# Edits to a minibinder against acyl-coenzyme A thioesterase THEM4

The target was acyl-coenzyme A thioesterase THEM4 from Actinomycetes.

Target sequence: MAGAHDHGDQQAPAGSGEGNVPGDGGVISRWTEHLAGQDTVEIGQRLPPHSPDCAGCGPNNPAGLHLHVVRTTTGVEAVHRFSDAQVGAPGIAHGGAVALAFDDLFGFALYTVGSLAVTRSLTIEYQAPFRLHHPYTFCAHVAQREGRRLLLHADAWDDTGRKAGSAAATFVVVGPGHFVASTEQSPR

Starting binder sequence: MSDKEKLKELVKALIEYLEKNILVSFRELYELLELYSKVKNNPEFIEEVRKYMSYKQGYIGSGYSKPDEEKYKKAKEKFKKLLEELLKELE

In silico complex, binder last:
């Protein structure tokens, strides 16, 4: 799960005062607002970063990937070039940086279900080297939902159209509907 | 459903997206290339689709800089015409 604790100033207030549980000022409440903002993004437009300092997409993280992710009809996509800061073997992106890109992209794909979810598992198949400074096209989508469990798939292609990697992830939905419904819900 | 019918349905959907200014995803473009290769595999068509994909890659991947909207708009119109000609051939 990308970015849940990478926000610097409000992430960790233990025992915060008023509204100490119901969605005010906590990590879940802030994340819920972020997801709600993403619900208004038109197909073809950039989705806002998970947070300003997110390692995957935050514009203010000098060590981050700075992913620029776009909403599509079936999920999300990005075109990304790994920089020297993400080097693994000479000229090749570190496998962990590639994993960060997939994980962050999956965070955006959760937009299509309108709920908070956290990563349970992430599996990556590296099929060819990810070369630094070359553009890679990443696509991710929600493949299946089983109750609170979401199954996500992604692929990445190099600039010649060869698949360089793929990923699958399981996420578990947590969210404001879960929170809001607990006290006053009537099915209506 | 045959590969030809799958290709025809995909091409119709992509033309509709382009008419409505709905982004055609890379996932759909790679599906198009895969299906087309199974049905006709004309290298000139494949090359034109790849040219469009290259323009799209530049547009989507412009991140820090402003994309060239006019160039991308022209590429979309050319790609739509390419798909319309393919649809006629599949009829």
């Amino acid at each position: 799960m990308a970015g849940a604790h990478d926000h610097g100033d409000q992430q960790a207030p233990a025992g915060s005062g008023e509204g100490n549980v119901p969605g005010d000022g906590g990590v879940i409440s802030r994340w819920t607002e972020h997801l709600a903002g993403q619900d208004t993004v038109e197909i073809g437009q950039r989705l806002p970063p998970h947070s300003p300092d997110c390692a995957g997409c935050g514009p203010n993280n000098p060590a981050g990937l700075h992913l620029h992710v776009v909403r599509t009809t079936t999920g999300v996509e990005a075109v990304h070039r790994f920089s020297d800061a993400q080097v693994g073997a000479p000229g090749i992106a570190h496998g962990g940086a590639v994993a960060l890109a997939f994980d962050d992209l999956f965070g955006f794909a959760l937009y299509t279900v309108g709920s908070l979810a956290v990563t349970r598992s992430l599996t990556i198949e590296y099929q060819a080297p990810f070369r630094l400074h070359h553009p890679y096209t990443f696509c991710a989508h929600v493949a299946q939902r089983e109750g609170r469990r979401l199954l996500l798939h992604a692929d990445a292609w190099d600039d010649t159209g060869r698949k360089a990697g793929s990923a699958a992830a399981t996420f578990v939905v947590v969210g404001p509907g879960h929170f809001v419904a607990s006290t006053e819900q009537s099915p209506r | 459903m045959s590969d030809k019918e799958k290709l025809k349905e995909l091409v119709k959907a992509l033309i509709e997206y382009l008419e409505k200014n709905i982004l055609v995803s890379f996932r759909e473009l790679y599906e198009l290339l895969e299906l087309y290769s199974k049905v006709k595999n004309n290298p000139e068509f494949i090359e034109e689709v790849r040219k469009y994909m290259s323009y799209k890659q530049g547009y989507i991947g412009s991140g820090y800089s402003k994309p060239d909207e006019e160039k991308y708009k022209k590429a979309k119109e050319k790609f739509k015409k390419l798909l319309e000609e393919l649809l006629k051939e599949l009829e």

All structures and binding outcomes described here were predicted by computer, not measured.

## Design 1: K56S

K56S, in binder helix 3, was predicted to bind more weakly than the starting design, which remained the incumbent. Lys56 had formed a salt bridge with target Glu77, whereas the short, neutral serine made no stable contact. New hydrogen bonds appeared elsewhere, but binder Phe26 stopped packing against target Val79. The lost charge pair probably outweighed those gains.

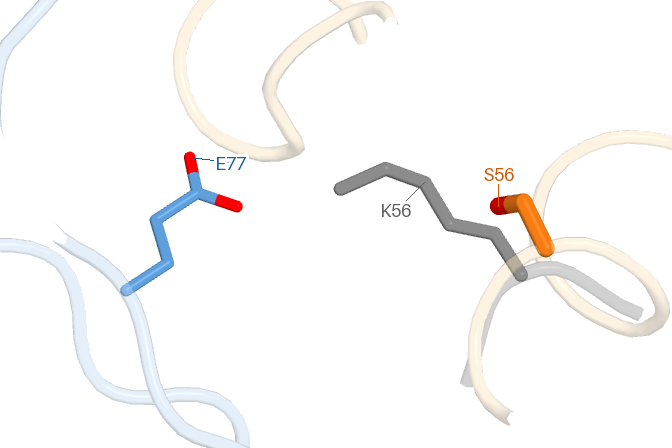
K56S beside target Glu77, with the old side chain in gray, the new one in orange and the target in blue. These views use one predicted model apiece and draw its polar contacts as dashes; some don't hold up in repeat predictions, and the text doesn't count them.

## Design 2: L23F, R27K and Q57R

Combining L23F, R27K and Q57R gave far weaker predicted binding. In the incumbent, loop residue Leu23 lay against target Gly44, while Arg27 in helix 2 and Gln57 in helix 3 hydrogen-bonded to target His141 and Thr137, respectively. The variant could not be placed reliably on the target, and no single edit could be blamed.

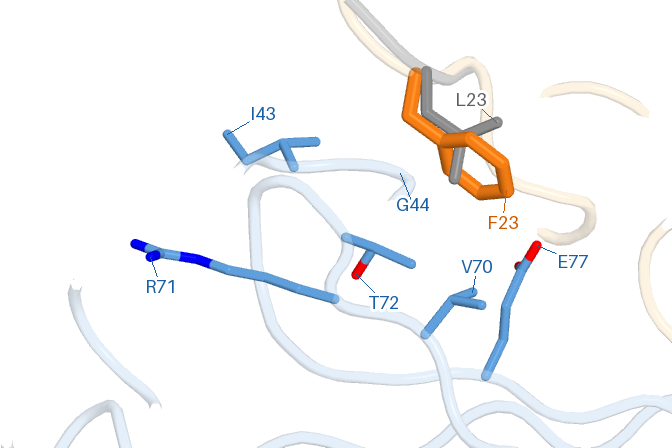
L23F with target Ile43, Gly44, Val70 and Thr72.

## Design 3: F26Q

With F26Q in helix 2, the binder was predicted to bind more weakly. Phe26 had packed against target strand residues Glu77, Val79 and Thr137. Glutamine kept the backbone hydrogen bond to Glu77 and packed against target Thr137 and Trp157, but lost the packing with Glu77 and Val79. A polar amide seemed a poor substitute for a ring on this partly nonpolar surface.

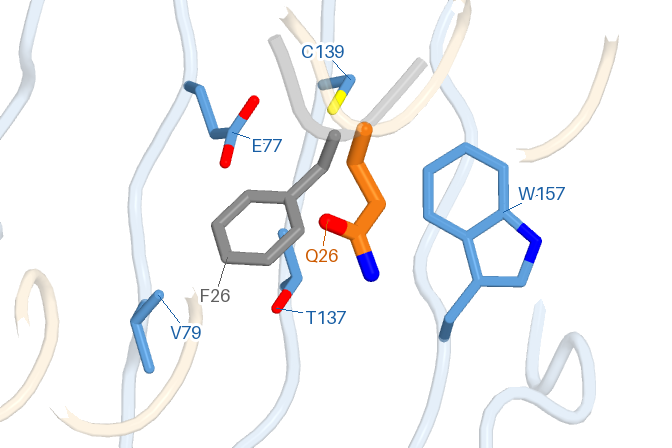
F26Q among target Glu77, Val79, Thr137, Cys139 and Trp157.

## Design 4: K80L

The helix 4 edit K80L left predicted binding about the same and was not retained. Neither lysine nor leucine made a lasting contact with the target, which probably explained why the charge was dispensable. Binder Gln57 gained packing against target Pro135 without evident benefit.

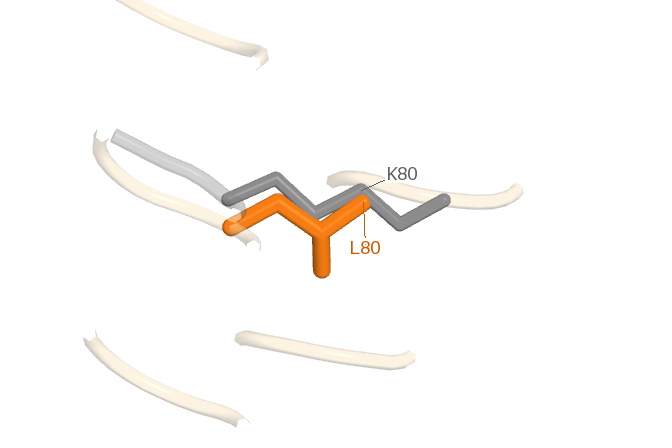
K80L, with no target residue near enough to be drawn.

## Design 5: I22V, S25M and F26W

A design carrying I22V, S25M and F26W was predicted to bind far more weakly. In the incumbent's loop, Ile22 had grazed target Ile43 and Thr73, and Ser25 had rested against target Thr72, just ahead of binder Phe26. Enlarging both Ser25 and Phe26 may have crowded the interface, but there was no dependable bound structure to confirm this.

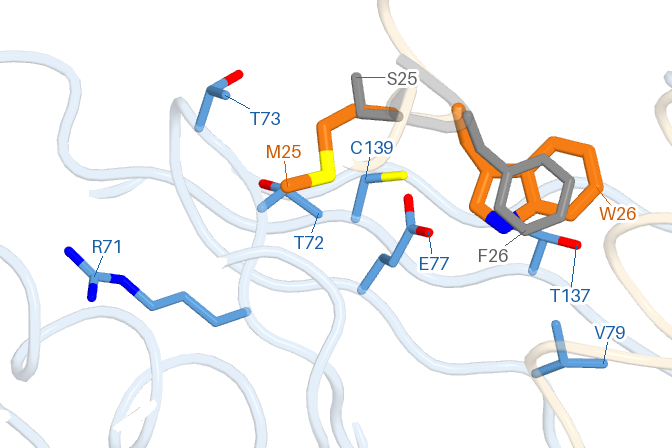
F26W and S25M laid onto the incumbent's pose, near target Thr72, Glu77, Val79 and Thr137.

## Design 6: Y64N

Predicted binding was essentially unchanged by the loop edit Y64N, and the incumbent stayed. Tyr64 had no persistent target contact, and the smaller asparagine only brushed target Arg46 and His68, apparently too lightly to matter.

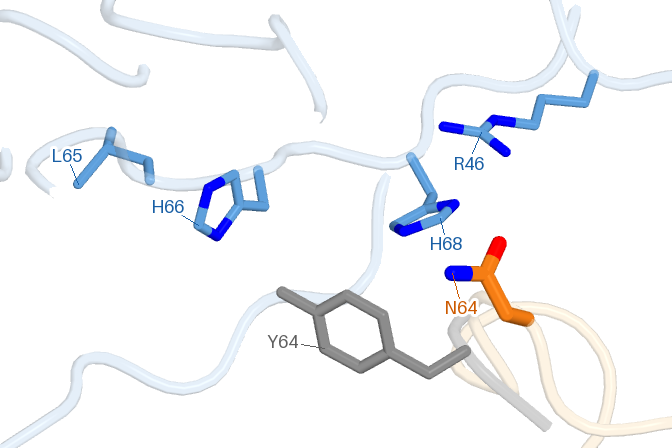
Y64N with target Arg46, Leu65, His66 and His68.

## Design 7: S25R, F26K and Y30L

Together, S25R, F26K and Y30L greatly weakened predicted binding. The edits put a long, charged side chain where Ser25 had met target Thr72 and removed two rings from helix 2: Phe26, and Tyr30, which had packed against target Trp157 and Gly161. The binder's placement became uncertain. Losing Phe26 plausibly contributed, given F26Q, although the three effects could not be separated.

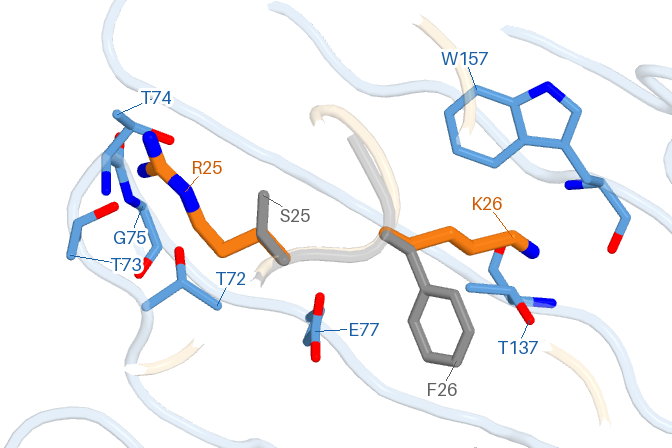
F26K and S25R superimposed on the incumbent's pose, with target Thr72, Glu77, Thr137 and Trp157.

## Design 8: I60M

I60M, in helix 3, was predicted to bind about as tightly as the incumbent and was set aside. Ile60 had covered target Val70, Ala78 and Val79; methionine reached both valines and touched Glu77 in place of Ala78. A flexible nonpolar chain appeared to serve this patch as well as a branched one.

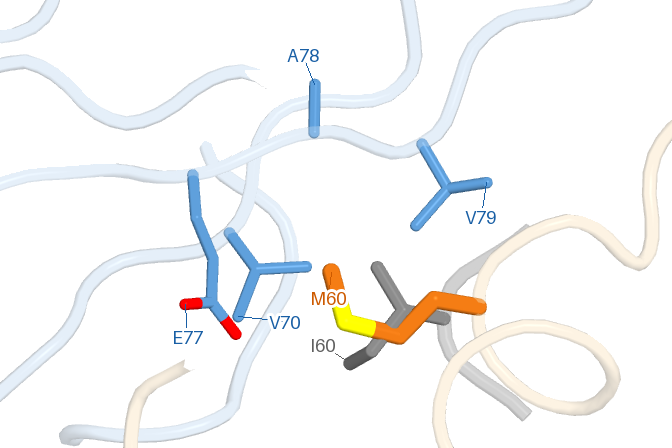
I60M with target Val70, Glu77, Ala78 and Val79.

## Design 9: I22T, R27Q and Q57W

The combination of I22T, R27Q and Q57W was predicted to bind much more weakly. Binder Ile22 had been peripheral, but Arg27 had lain along target Cys139 and His141, and Gln57 had contacted target Val79 and Thr137. Glutamine may have lacked arginine's reach, or tryptophan may have been too bulky; without a trustworthy pose, both remained conjectures.

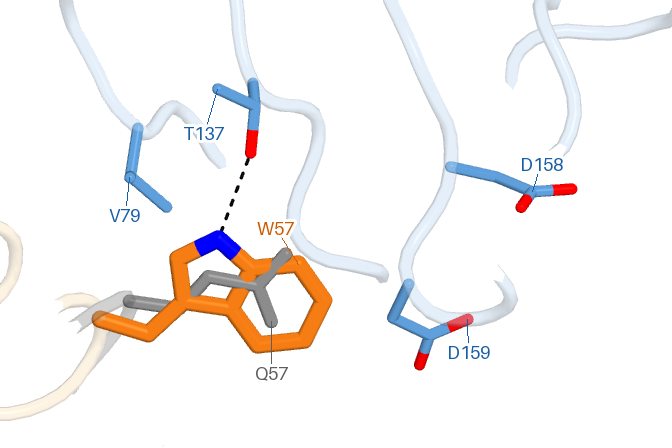
Q57W near target Val79, Thr137, Asp158 and Asp159.

## Design 10: R50N

R50N, in helix 3, made no appreciable difference to predicted binding and was not carried forward. Arg50 had only skimmed target Thr160, and the shorter asparagine had no consistent contact. There seemed to be little to lose at this position.

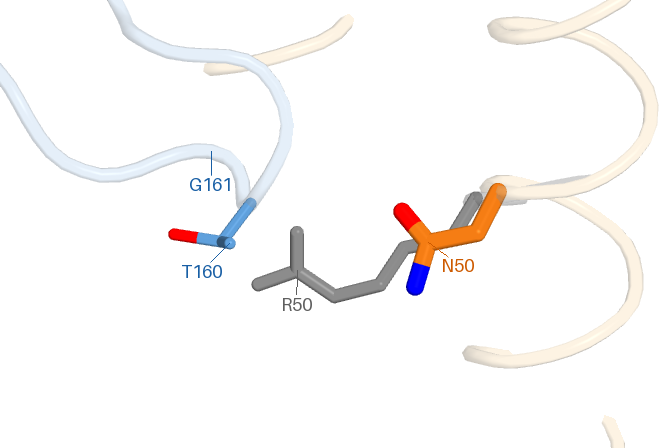
R50N beside target Thr160 and Gly161.

## Design 11: E28R, Y30F and R50K

With E28R, Y30F and R50K, predicted binding was far weaker. Binder Glu28, in helix 2, and Arg50 had made only glancing contacts with target Thr73 and Thr160, respectively, and the edit at Tyr30 preserved the ring that had met target Trp157. No reliable complex emerged. The charge reversal or the missing hydroxyl might have mattered, but the earlier contacts did not explain so large a loss.

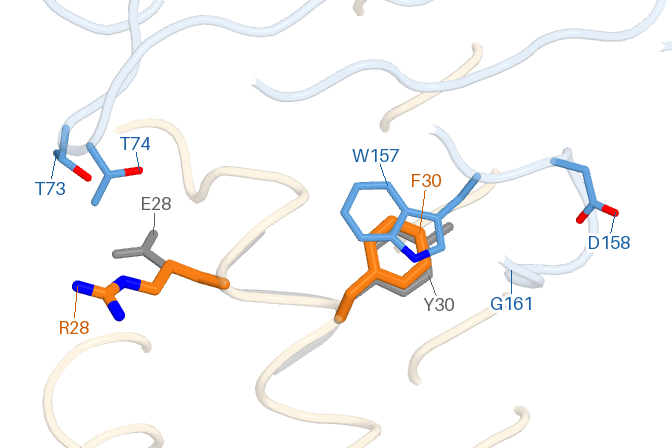
Y30F and E28R with target Thr73, Thr74, Trp157 and Gly161.

## Design 12: I60V

After I60V, predicted binding stayed about level, so the incumbent was kept. Valine, one carbon smaller than isoleucine, lost target Ala78 but still packed against Val70 and Val79. Taken with I60M, this suggested that covering the two target valines mattered more than exact side-chain shape.

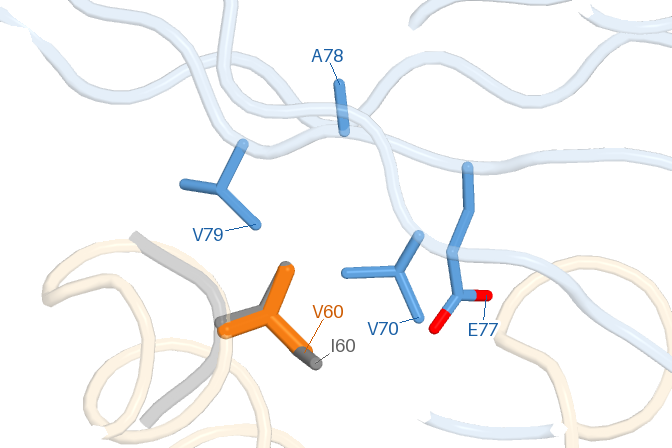
I60V beside target Val70, Glu77, Ala78 and Val79.

## Design 13: Q57M

Q57M was predicted to bind more tightly and became the incumbent. Gln57 had packed against target Val79 and hydrogen-bonded to Thr137. Methionine gave up that bond, kept Val79 and added packing against target loop residues Pro135 and Asp159. Broader coverage by a flexible, nonpolar side chain was apparently worth more than the hydrogen bond, perhaps because an amide must shed water to form one.

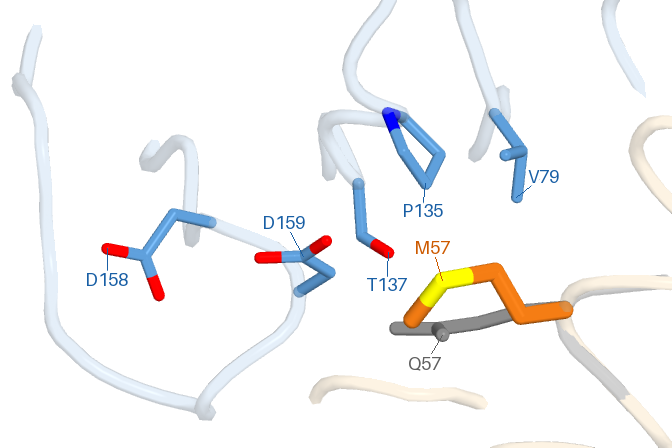
Q57M among target Val79, Pro135, Thr137 and Asp159.

## Design 14: Y30H

Adding Y30H tightened predicted binding, giving a new incumbent with both Q57M and Y30H. Like tyrosine, histidine packed against target Trp157 and Gly161. Elsewhere, binder Met57 gained contact with target Thr137, while binder Arg50 lost a hydrogen bond it had made to the target Thr160 backbone in the previous incumbent. The smaller ring may have let the helices settle differently, although its own contacts did not explain the gain.

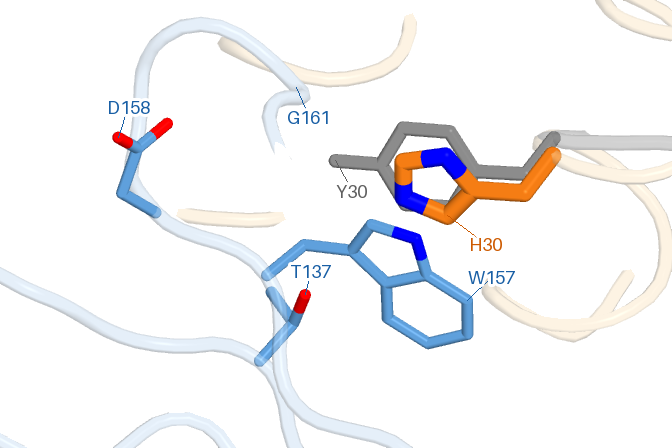
Y30H with target Thr137, Trp157, Asp158 and Gly161.

## Design 15: Y64Q, D68G and E85D

A design adding Y64Q, D68G and E85D was predicted to bind more tightly, and all three edits passed into the incumbent. Tyr64 had by then come to rest against target His68; glutamine instead hydrogen-bonded to His68 and to the backbone of target Gly44. Binder positions 68 and 85, in helix 4, had no stable target contact before or after. The new hydrogen bonds offered the likeliest explanation, but Y64Q was not tested alone.

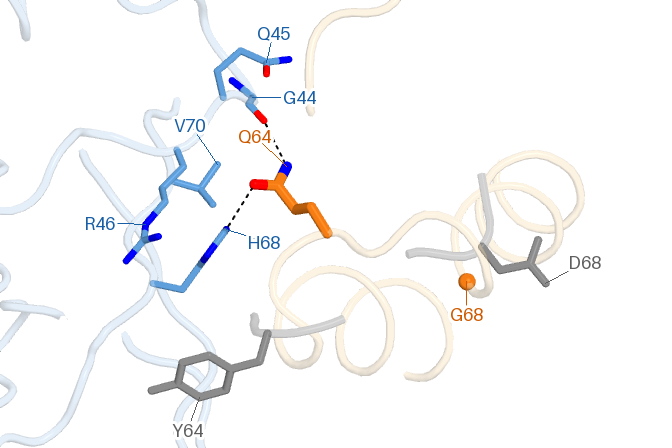
Y64Q and D68G, with the previous binder laid onto the new pose, near target Gly44, Arg46 and His68.

## Design 16: M57N

M57N weakened predicted binding, so Met57 was kept. Asparagine retained packing against target Val79 and restored the hydrogen bond to Thr137, but lost Pro135 and Asp159. Binder Phe26 and His30 also lost some packing, while Ile22 and Ser25 gained contacts. As with glutamine, an amide here seemed less useful than methionine's longer nonpolar surface.

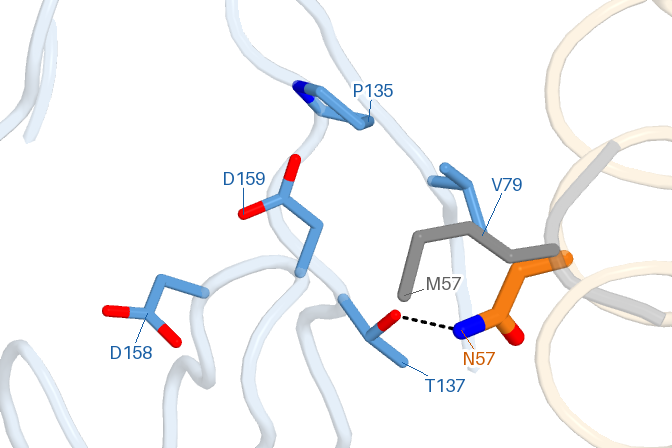
M57N among target Val79, Pro135, Thr137 and Asp159.

## Design 17: I22Y, F26W and Q64Y

With I22Y, F26W and Q64Y, the binder was predicted to bind far more weakly than the incumbent. Tyr22 packed against target Ile43 and Thr73. Trp26 kept its backbone hydrogen bond but traded packing with target Glu77 and Val79 for Cys139 and Trp157, while binder Arg27 lost its Cys139 contact and its hydrogen bond to target His141. Tyr64 exchanged glutamine's hydrogen bonds for packing against target Arg46 and Val70. The added bulk appeared to displace more useful interactions, though each edit's share was unknown.

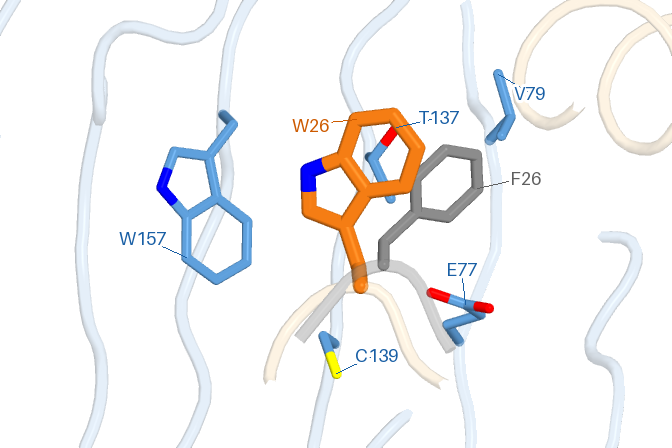
F26W with target Glu77, Val79, Thr137, Cys139 and Trp157.

## The final design

Design 15 was the best overall. It carried Y30H, Q57M, Y64Q, D68G and E85D and was predicted to bind far more tightly than the starting design, with a confidently modelled interface.

Final binder sequence: MSDKEKLKELVKALIEYLEKNILVSFRELHELLELYSKVKNNPEFIEEVRKYMSYKMGYIGSGQSKPGEEKYKKAKEKFKKLLEDLLKELE

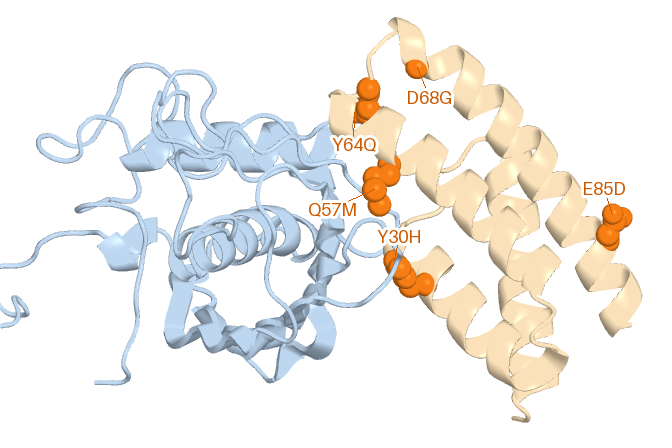
The final complex, with the target in pale blue, the binder in pale orange and side chains that differ from the start as orange spheres.

## What the predictions favored

The predictions favored nonpolar packing around target Val79, supplied by phenylalanine at binder position 26, methionine at 57 and a medium-sized hydrophobic residue at 60, where isoleucine, valine and methionine were comparable. At binder position 30, histidine was preferred to tyrosine against target Trp157 and Gly161.

Polar contacts completed the interface. Binder Lys56 paired with target Glu77, binder Arg27 hydrogen-bonded to target His141, and binder Gln64 bridged target Gly44 and His68, although support for Arg27 and Gln64 came only from combined edits. Binder Tyr17, Leu23 and Ser25 lay against target loops but were never varied alone. Single edits at peripheral binder positions 50 and 80 changed little.

The predictions argued against removing the Lys56 salt bridge or placing an amide at position 26 or 57. They also discouraged combining edits that reach into binder positions 22 to 30: every such combination was predicted to bind far more weakly, including both with tryptophan at 26.